Q: The target is a lipoprotein from Desulfovibrionaceae: MSMRARAGLLVVLCLLMGACGYRWQGFDDPAVGSVIGDGSKTLKIDRVEQSSMFPWVPYYLRSLIRDEVNLRKLARWVDSGDADYTMTVRMPSFQIRSYASDAEDVTLLNAATVQLEIVIADGTTGDVVWRSGVVAYSENYENTRESVAIREVLAQAVYRVLDRMQQQDF

The starting nanobody, numbered straight along its chain, is: QVQLQESGGGLVQAGGSLRLSCAASGSTSSIFGMGWYRQAPGKEREFVAAIFDDGGTLYADSVKGRFTISRDNAKNTVYLQMNSLKPEDTAVYYCAVYLRSSSRYAYWGQGTQVTVSS

Computed backbone of the complex, before any changes:
Amino acid sequence: MSMRARAGLLVVLCLLMGACGYRWQGFDDPAVGSVIGDGSKTLKIDRVEQSSMFPWVPYYLRSLIRDEVNLRKLARWVDSGDADYTMTVRMPSFQIRSYASDAEDVTLLNAATVQLEIVIADGTTGDVVWRSGVVAYSENYENTRESVAIREVLAQAVYRVLDRMQQQDF
Amino acid sequence: QVQLQESGGGLVQAGGSLRLSCAASGSTSSIFGMGWYRQAPGKEREFVAAIFDDGGTLYADSVKGRFTISRDNAKNTVYLQMNSLKPEDTAVYYCAVYLRSSSRYAYWGQGTQVTVSS
């Protein structure tokens, strides 16, 4: 099979998959976009829900979201002033629960659980244009790993809510 | 009960450097993280940087690449190396300590003034 015949066959296969509604993972991902377009729109985080129990968590969520949006090329960040879209980050629940201890009452096992939601609004009108819905994520951990586990729980929750921005039902 | 002793603040010209220190003493076995916040006159207190017991770090976007947080676990001391200082960095800098205890999440220092002149 010549190089031109192989190239022609690959093009035909891609067209057939597209015509039947199928998508190639890895070939079509950059063209899908998100609920806020193709990455050319501006985005501002309007609010991250505060946590009196964990005062550093809202700042970590902000950092995670900014990094992941940049990595996925979902939008261009605006820190002040007007943006095409605004984001509100809600955290309906964030809990640490201890559930195993040794004979000296030293905690051995814990669970960190987060519920996270992202709400996108039109930057001009303020109308809500999309909600991720609540994502719950939980991680069990030993005491010596608490800071890593909490950061991982938050990172996984952010990853999952941003995945929803790229789903095909927008 | 955790006591915090901050030091290292002062007056510096723009482009200069300062190093802040915060030593924690008392019941320090439950500390899982330490950090810095700052408050400029007429503004809300804002996050600067944090370092966790595993060495992981977190920075505000406004200070990334200019500030470095580090800790000496043996001394329960956190440091903030501030380079390429700008007048906008002028603030009272507060040390914070994060505990594993479910009843208290942070202890705060009394603050140290950093003033950056143009």

A: All structures and effects on binding here are a model's predictions, presumably reasonable but not measured.

Q: The binder's Phe32, in CDR1, touches target Trp56 and Ser147. In CDR2, Phe52 touches both plus target Arg151, and Leu58 meets target Tyr60. What does p.Phe32Trp/p.Phe52Tyr/p.Leu58Ile do?

A: The calculation strongly disfavors it and finds no reliable binding position. The larger rings may crowd the interface, but no single swap can be blamed.

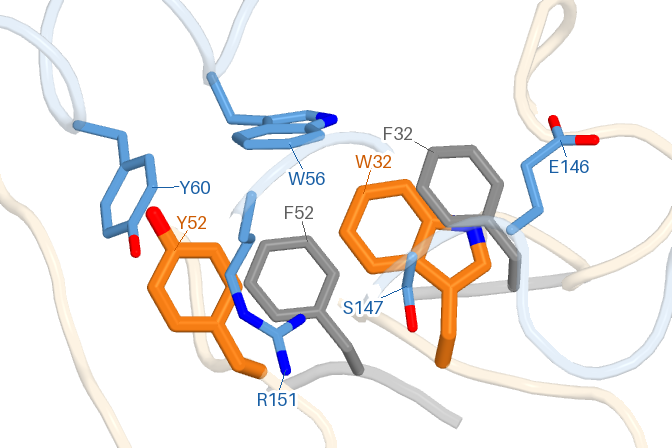
Swaps p.Phe32Trp/p.Phe52Tyr near target Trp56, Ser147 and Arg151, with old side chains gray, new ones orange and target residues blue. Only one of the repeated predictions is pictured each time, with dashes for its possible hydrogen bonds; some don't hold up in repeat predictions, and the text doesn't count them.

Q: What about p.Phe52Met alone, replacing the ring against target Trp56, Ser147 and Arg151?

A: It is a much poorer predicted binder, with no convincing placement. Methionine is hydrophobic but flexible, and probably cannot replace a flat aromatic face.

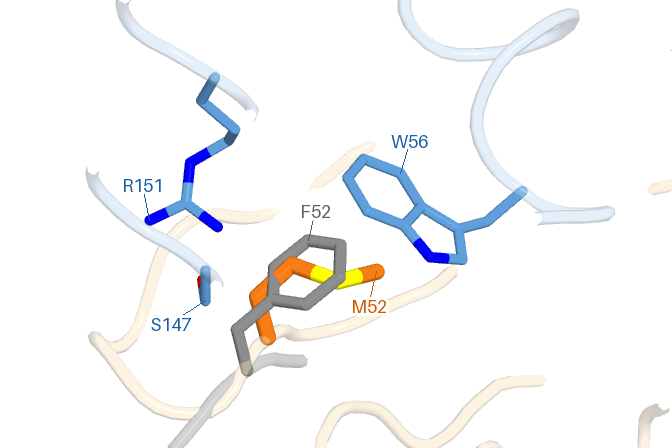
Swap p.Phe52Met near target Trp56, Ser147 and Arg151.

Q: And p.Phe32Leu, at the other ring touching target Trp56 and Ser147?

A: This mutant is favored and becomes the best design so far. Leu32 lies against target Phe54, Glu146 and Ser147, where a smaller hydrophobic side chain may fit more comfortably.

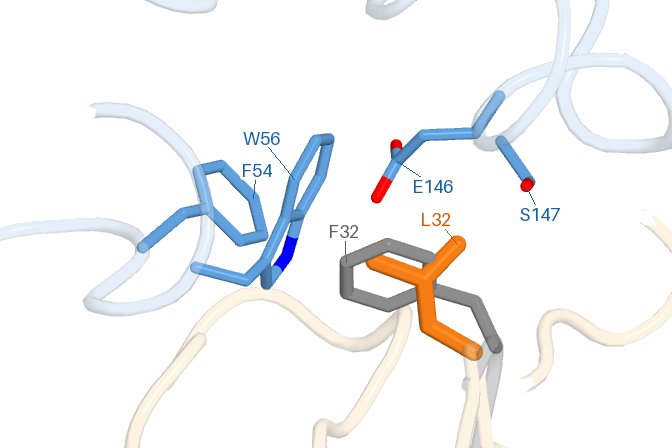
Swap p.Phe32Leu among target Phe54, Trp56, Glu146 and Ser147.

Q: Tyr98, in CDR3, rests on target Pro55 and Trp56. What happens on adding p.Tyr98Phe?

A: Predicted binding improves, so the swap joins Leu32. The contacts are unchanged and don't explain the gain, though the hydroxyl may be a burden in nonpolar surroundings.

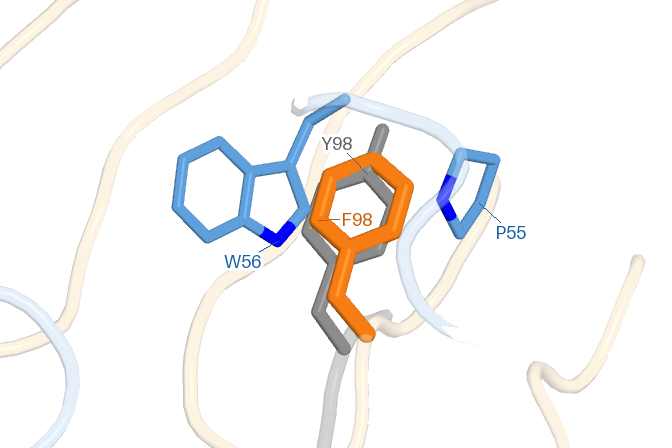
Swap p.Tyr98Phe beside target Pro55 and Trp56.

Q: In CDR2, Asp53 hydrogen-bonds to target Ser147. In CDR3, Leu99 and Ala106 graze target Phe54 and Pro55, respectively. How does p.Asp53Asn/p.Leu99Tyr/p.Ala106Trp fare?

A: It is heavily disfavored. Asn53 loses the hydrogen bond, Tyr99 finds no lasting partner, and Trp106 takes over target Pro55 from Phe98. The binder's Arg100 gains a salt bridge to target Glu146, but Ser101 loses its backbone bond there and its contact with target Ile96. The losses apparently outweigh the gains.

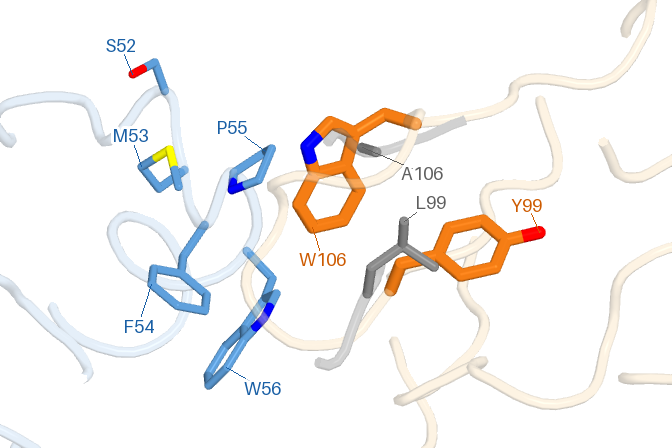
Swaps p.Leu99Tyr/p.Ala106Trp near target Phe54, Pro55 and Trp56.

Q: Phe52 now sits against target Trp56 and Arg151. What about p.Phe52Leu?

A: The mutant is a far poorer predicted binder, and its placement is uncertain. As with methionine, hydrophobicity alone seems insufficient. A ring can offer both indole and guanidinium groups a broad surface.

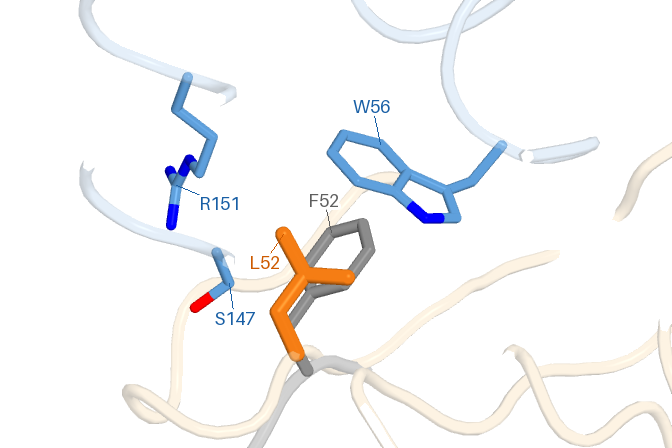
Swap p.Phe52Leu near target Trp56, Ser147 and Arg151.

Q: Leu32 touches target Glu146 and Ser147. What does p.Leu32Arg bring?

A: The calculation strongly disfavors it, yielding no dependable complex. Despite the nearby glutamate, a long, charged side chain probably suits this partly aromatic site badly.

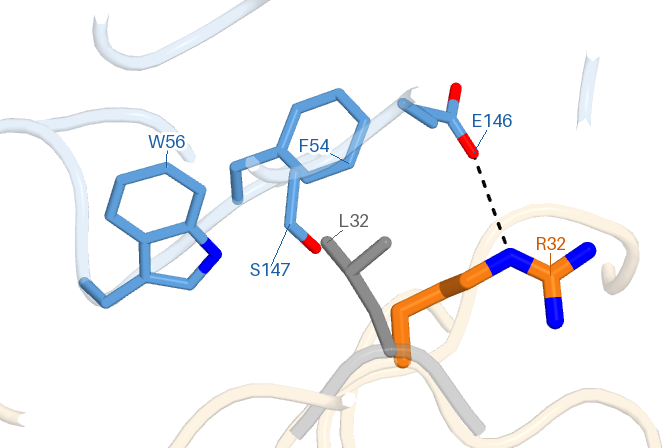
Swap p.Leu32Arg among target Phe54, Trp56, Glu146 and Ser147.

Q: Phe52 meets target Trp56 and Arg151, Leu58 meets target Tyr59 and Tyr60, and Phe98 meets target Pro55 and Trp56. How about p.Phe52Ser/p.Leu58Glu/p.Phe98Tyr?

A: Predicted binding is far poorer, with no settled arrangement. All three swaps add polarity against aromatic residues, which plausibly undermines packing, but their shares cannot be separated.

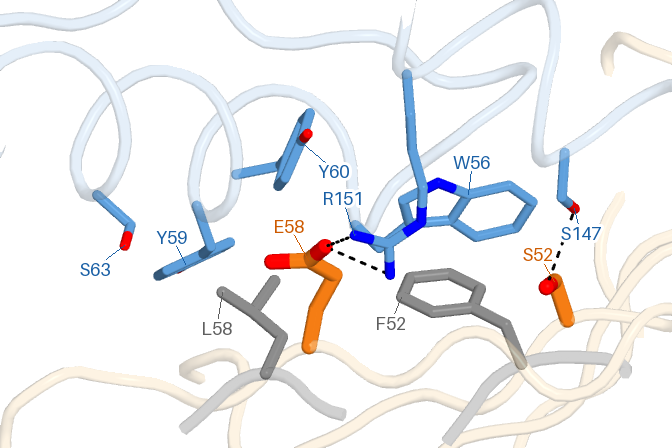
Swaps p.Phe52Ser/p.Leu58Glu near target Trp56, Tyr59, Tyr60 and Arg151.

Q: Ser101, in CDR3, touches target Ile96 and hydrogen-bonds to target Glu146 through both backbone and side chain. What follows from p.Ser101Ile?

A: It is sharply disfavored. Ile101 touches target Met53, Phe54 and Ile96 and keeps the backbone bond, but the side-chain bond disappears, as does Leu58's contact with target Tyr59. Extra hydrophobic contact apparently cannot replace the hydroxyl.

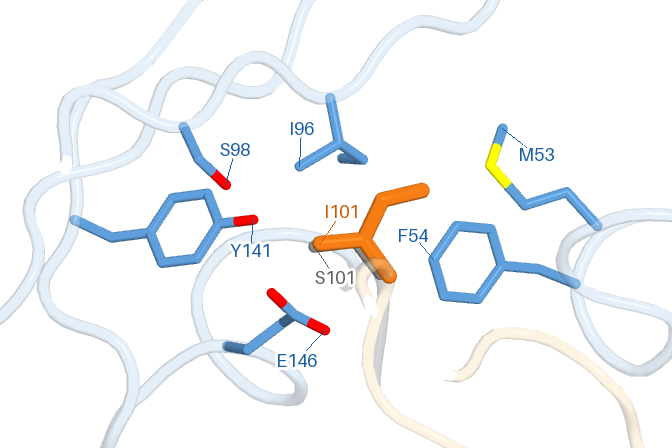
Swap p.Ser101Ile near target Met53, Phe54, Ile96 and Glu146.

Q: The binder's Asp54, in CDR2, touches target Val148 and forms a salt bridge with target Arg151. What about p.Asp54Lys?

A: That gives a much poorer predicted binder that the model cannot place reliably. Reversing the charge likely turns attraction to the arginine into repulsion.

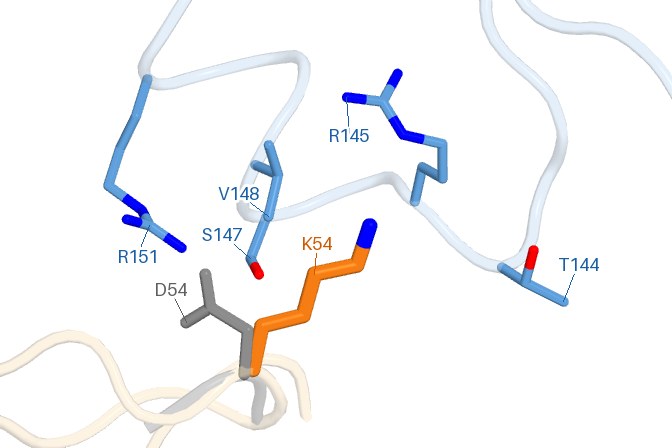
Swap p.Asp54Lys, overlaid on the earlier pose, near target Val148 and Arg151.

Q: And p.Ser101Lys, replacing the serine that contacts target Ile96 and Glu146?

A: The calculation strongly disfavors this one. Lys101 hydrogen-bonds to target Ser98, Asn110 and Asn143, and Phe52 regains target Ser147, but both bonds to Glu146 vanish. Those particular bonds seem to matter more than the new ones.

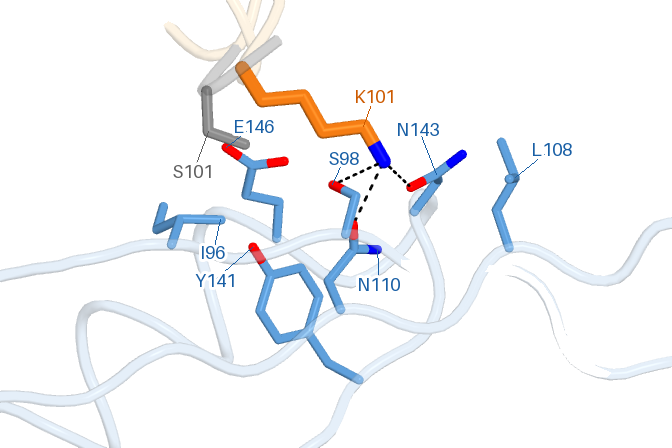
Swap p.Ser101Lys near target Ser98, Asn110, Asn143 and Glu146.

Q: In CDR2, Gly56 grazes target Arg151 and Leu58 touches target Tyr59 and Tyr60. Tyr105, in CDR3, currently has no stable contact. What does p.Gly56Asp/p.Leu58Phe/p.Tyr105Phe do?

A: It is a better predicted binder, and all three swaps are carried forward. Asp56 adds a salt bridge to target Arg151, Phe58 lies against both tyrosines, and Phe105 meets target Met53. Phe52 also reaches target Tyr60, while Phe98 leaves target Pro55. Charge pairing and aromatic packing may both help, but no swap is isolated.

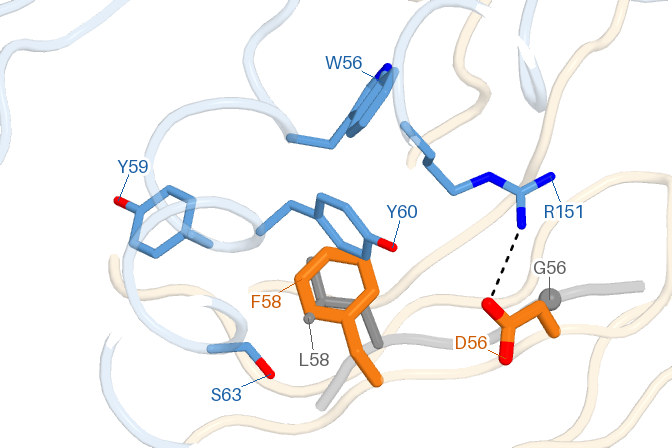
Swaps p.Gly56Asp/p.Leu58Phe near target Tyr59, Tyr60 and Arg151.

Q: Now Phe52 touches target Trp56, Tyr60 and Arg151, Phe58 the two target tyrosines, and Ser101 target Phe54, Ile96 and Glu146. How does p.Phe52Ser/p.Phe58Glu/p.Ser101Arg compare?

A: It is greatly disfavored, and no trustworthy complex emerges. Losing either ring or the serine hydroxyl could be responsible.

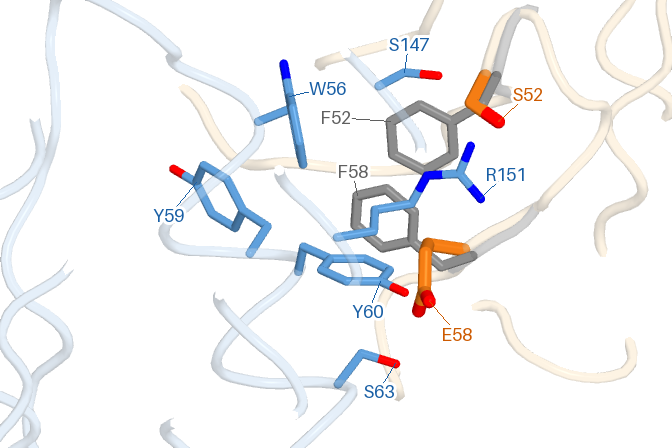
Swaps p.Phe52Ser/p.Phe58Glu, overlaid on the earlier pose, near target Trp56, Tyr59, Tyr60 and Arg151.

Q: What about p.Phe52Leu/p.Phe58Trp/p.Phe105Tyr, changing those same two rings and the one on target Met53?

A: The result is a far poorer predicted binder with no clear docking position. Leu52 was already costly alone, so this says little about Trp58 or Tyr105.

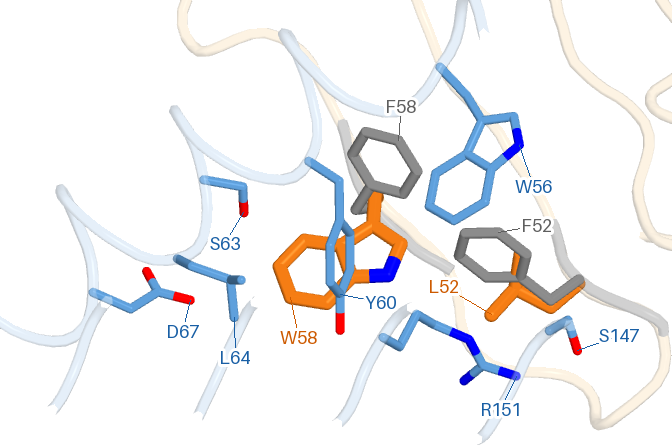
Swaps p.Phe52Leu/p.Phe58Trp, overlaid on the earlier pose, near target Trp56, Tyr60 and Arg151.

Q: What if p.Ser101Gly removes the side chain that contacts target Phe54, Ile96 and Glu146?

A: It is disfavored, though less severely than isoleucine or lysine. Gly101 keeps only the backbone bond to target Glu146, while Leu32 picks up target Trp56. This suggests that losing the hydroxyl hurts and that added bulk hurts further.

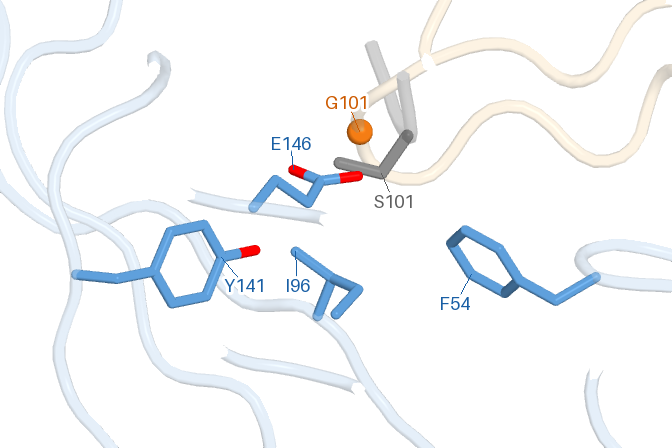
Swap p.Ser101Gly near target Phe54, Ile96 and Glu146.

Q: Ser103, in CDR3, makes no consistent target contact. What does p.Ser103Lys do?

A: Predicted binding is essentially unchanged, and the swap is not kept. Lys103 also finds no partner, although Ala106 now rests on target Pro55. Position 103 probably faces solvent.

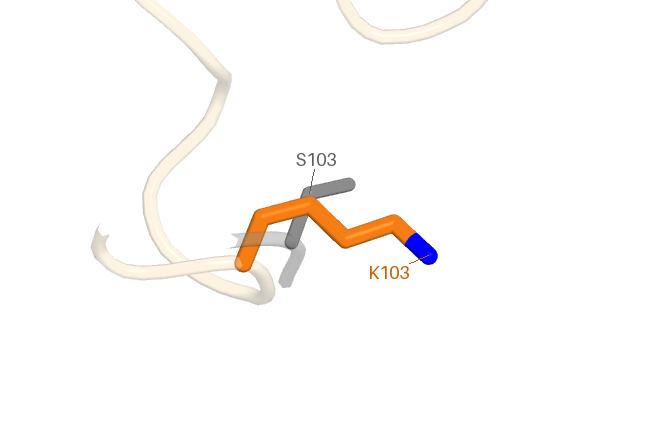
Swap p.Ser103Lys, with no target residue close enough to draw.

Q: And p.Phe58Glu alone, at the ring against target Tyr59 and Tyr60?

A: The calculation strongly disfavors it and cannot settle on a placement. A carboxylate likely pays to shed water here while offering little hydrophobic surface.

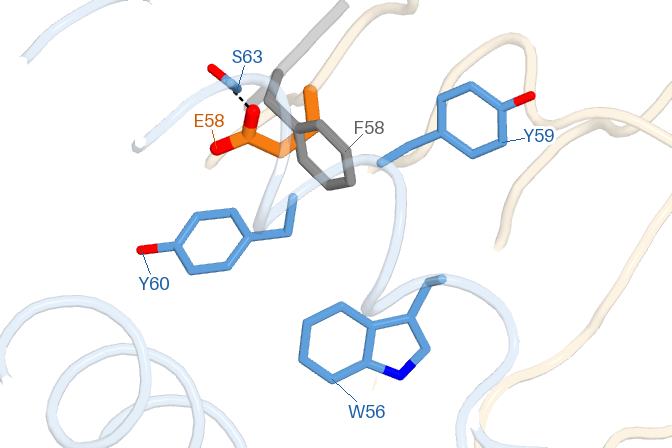
Swap p.Phe58Glu near target Tyr59 and Tyr60.

Q: What about p.Asp54Trp, replacing the aspartate beside target Val148 and Arg151?

A: It is a much poorer predicted binder, without a credible docked structure. Like lysine, tryptophan removes the acid and adds bulk, so this position seems to need a small, negative side chain.

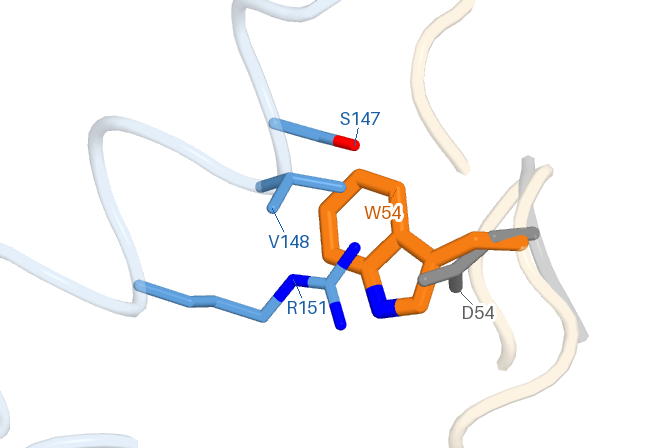
Swap p.Asp54Trp, overlaid on the earlier pose, near target Val148 and Arg151.

Q: Which design comes out best overall?

A: The one carrying p.Phe32Leu/p.Gly56Asp/p.Leu58Phe/p.Tyr98Phe/p.Tyr105Phe. It is a far better predicted binder than the start, with a confidently modelled interface: QVQLQESGGGLVQAGGSLRLSCAASGSTSSILGMGWYRQAPGKEREFVAAIFDDGDTFYADSVKGRFTISRDNAKNTVYLQMNSLKPEDTAVYYCAVFLRSSSRFAYWGQGTQVTVSS

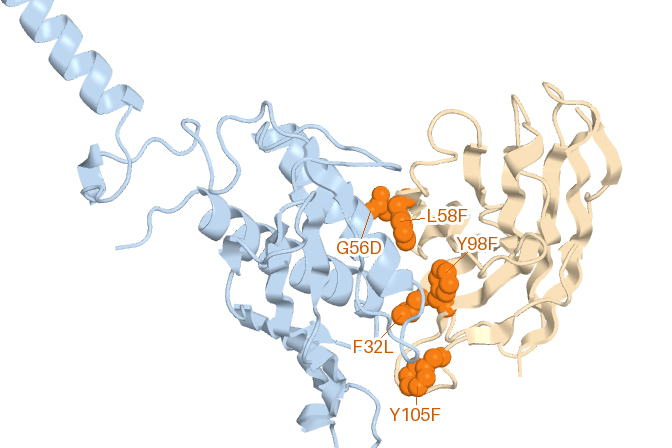
The whole final complex, with the target pale blue, the binder pale orange and side chains that differ from the start as orange spheres.

Q: What does this target want from a binder?

A: The predictions favor aromatic cover for the target's helical Trp56, Tyr59 and Tyr60, supplied by the binder's Phe52, Phe58 and Phe98, with framework Tyr37 and Phe47 alongside. Position 32 does best with a compact hydrophobic residue, and Phe105 covers target Met53.

They also favor precise polar partners: Asp54 for target Arg151, and the small Ser101 bonded twice to target Glu146. Asp56 pairs with target Arg151, Asp53 with target Ser147 and framework Asp61 with target Arg66, though none of these three is tested alone.

The calculations argue against losing the ring at 52, putting arginine at 32 or glutamate at 58, removing the acid at 54, and enlarging Ser101, even when the replacement gains new contacts.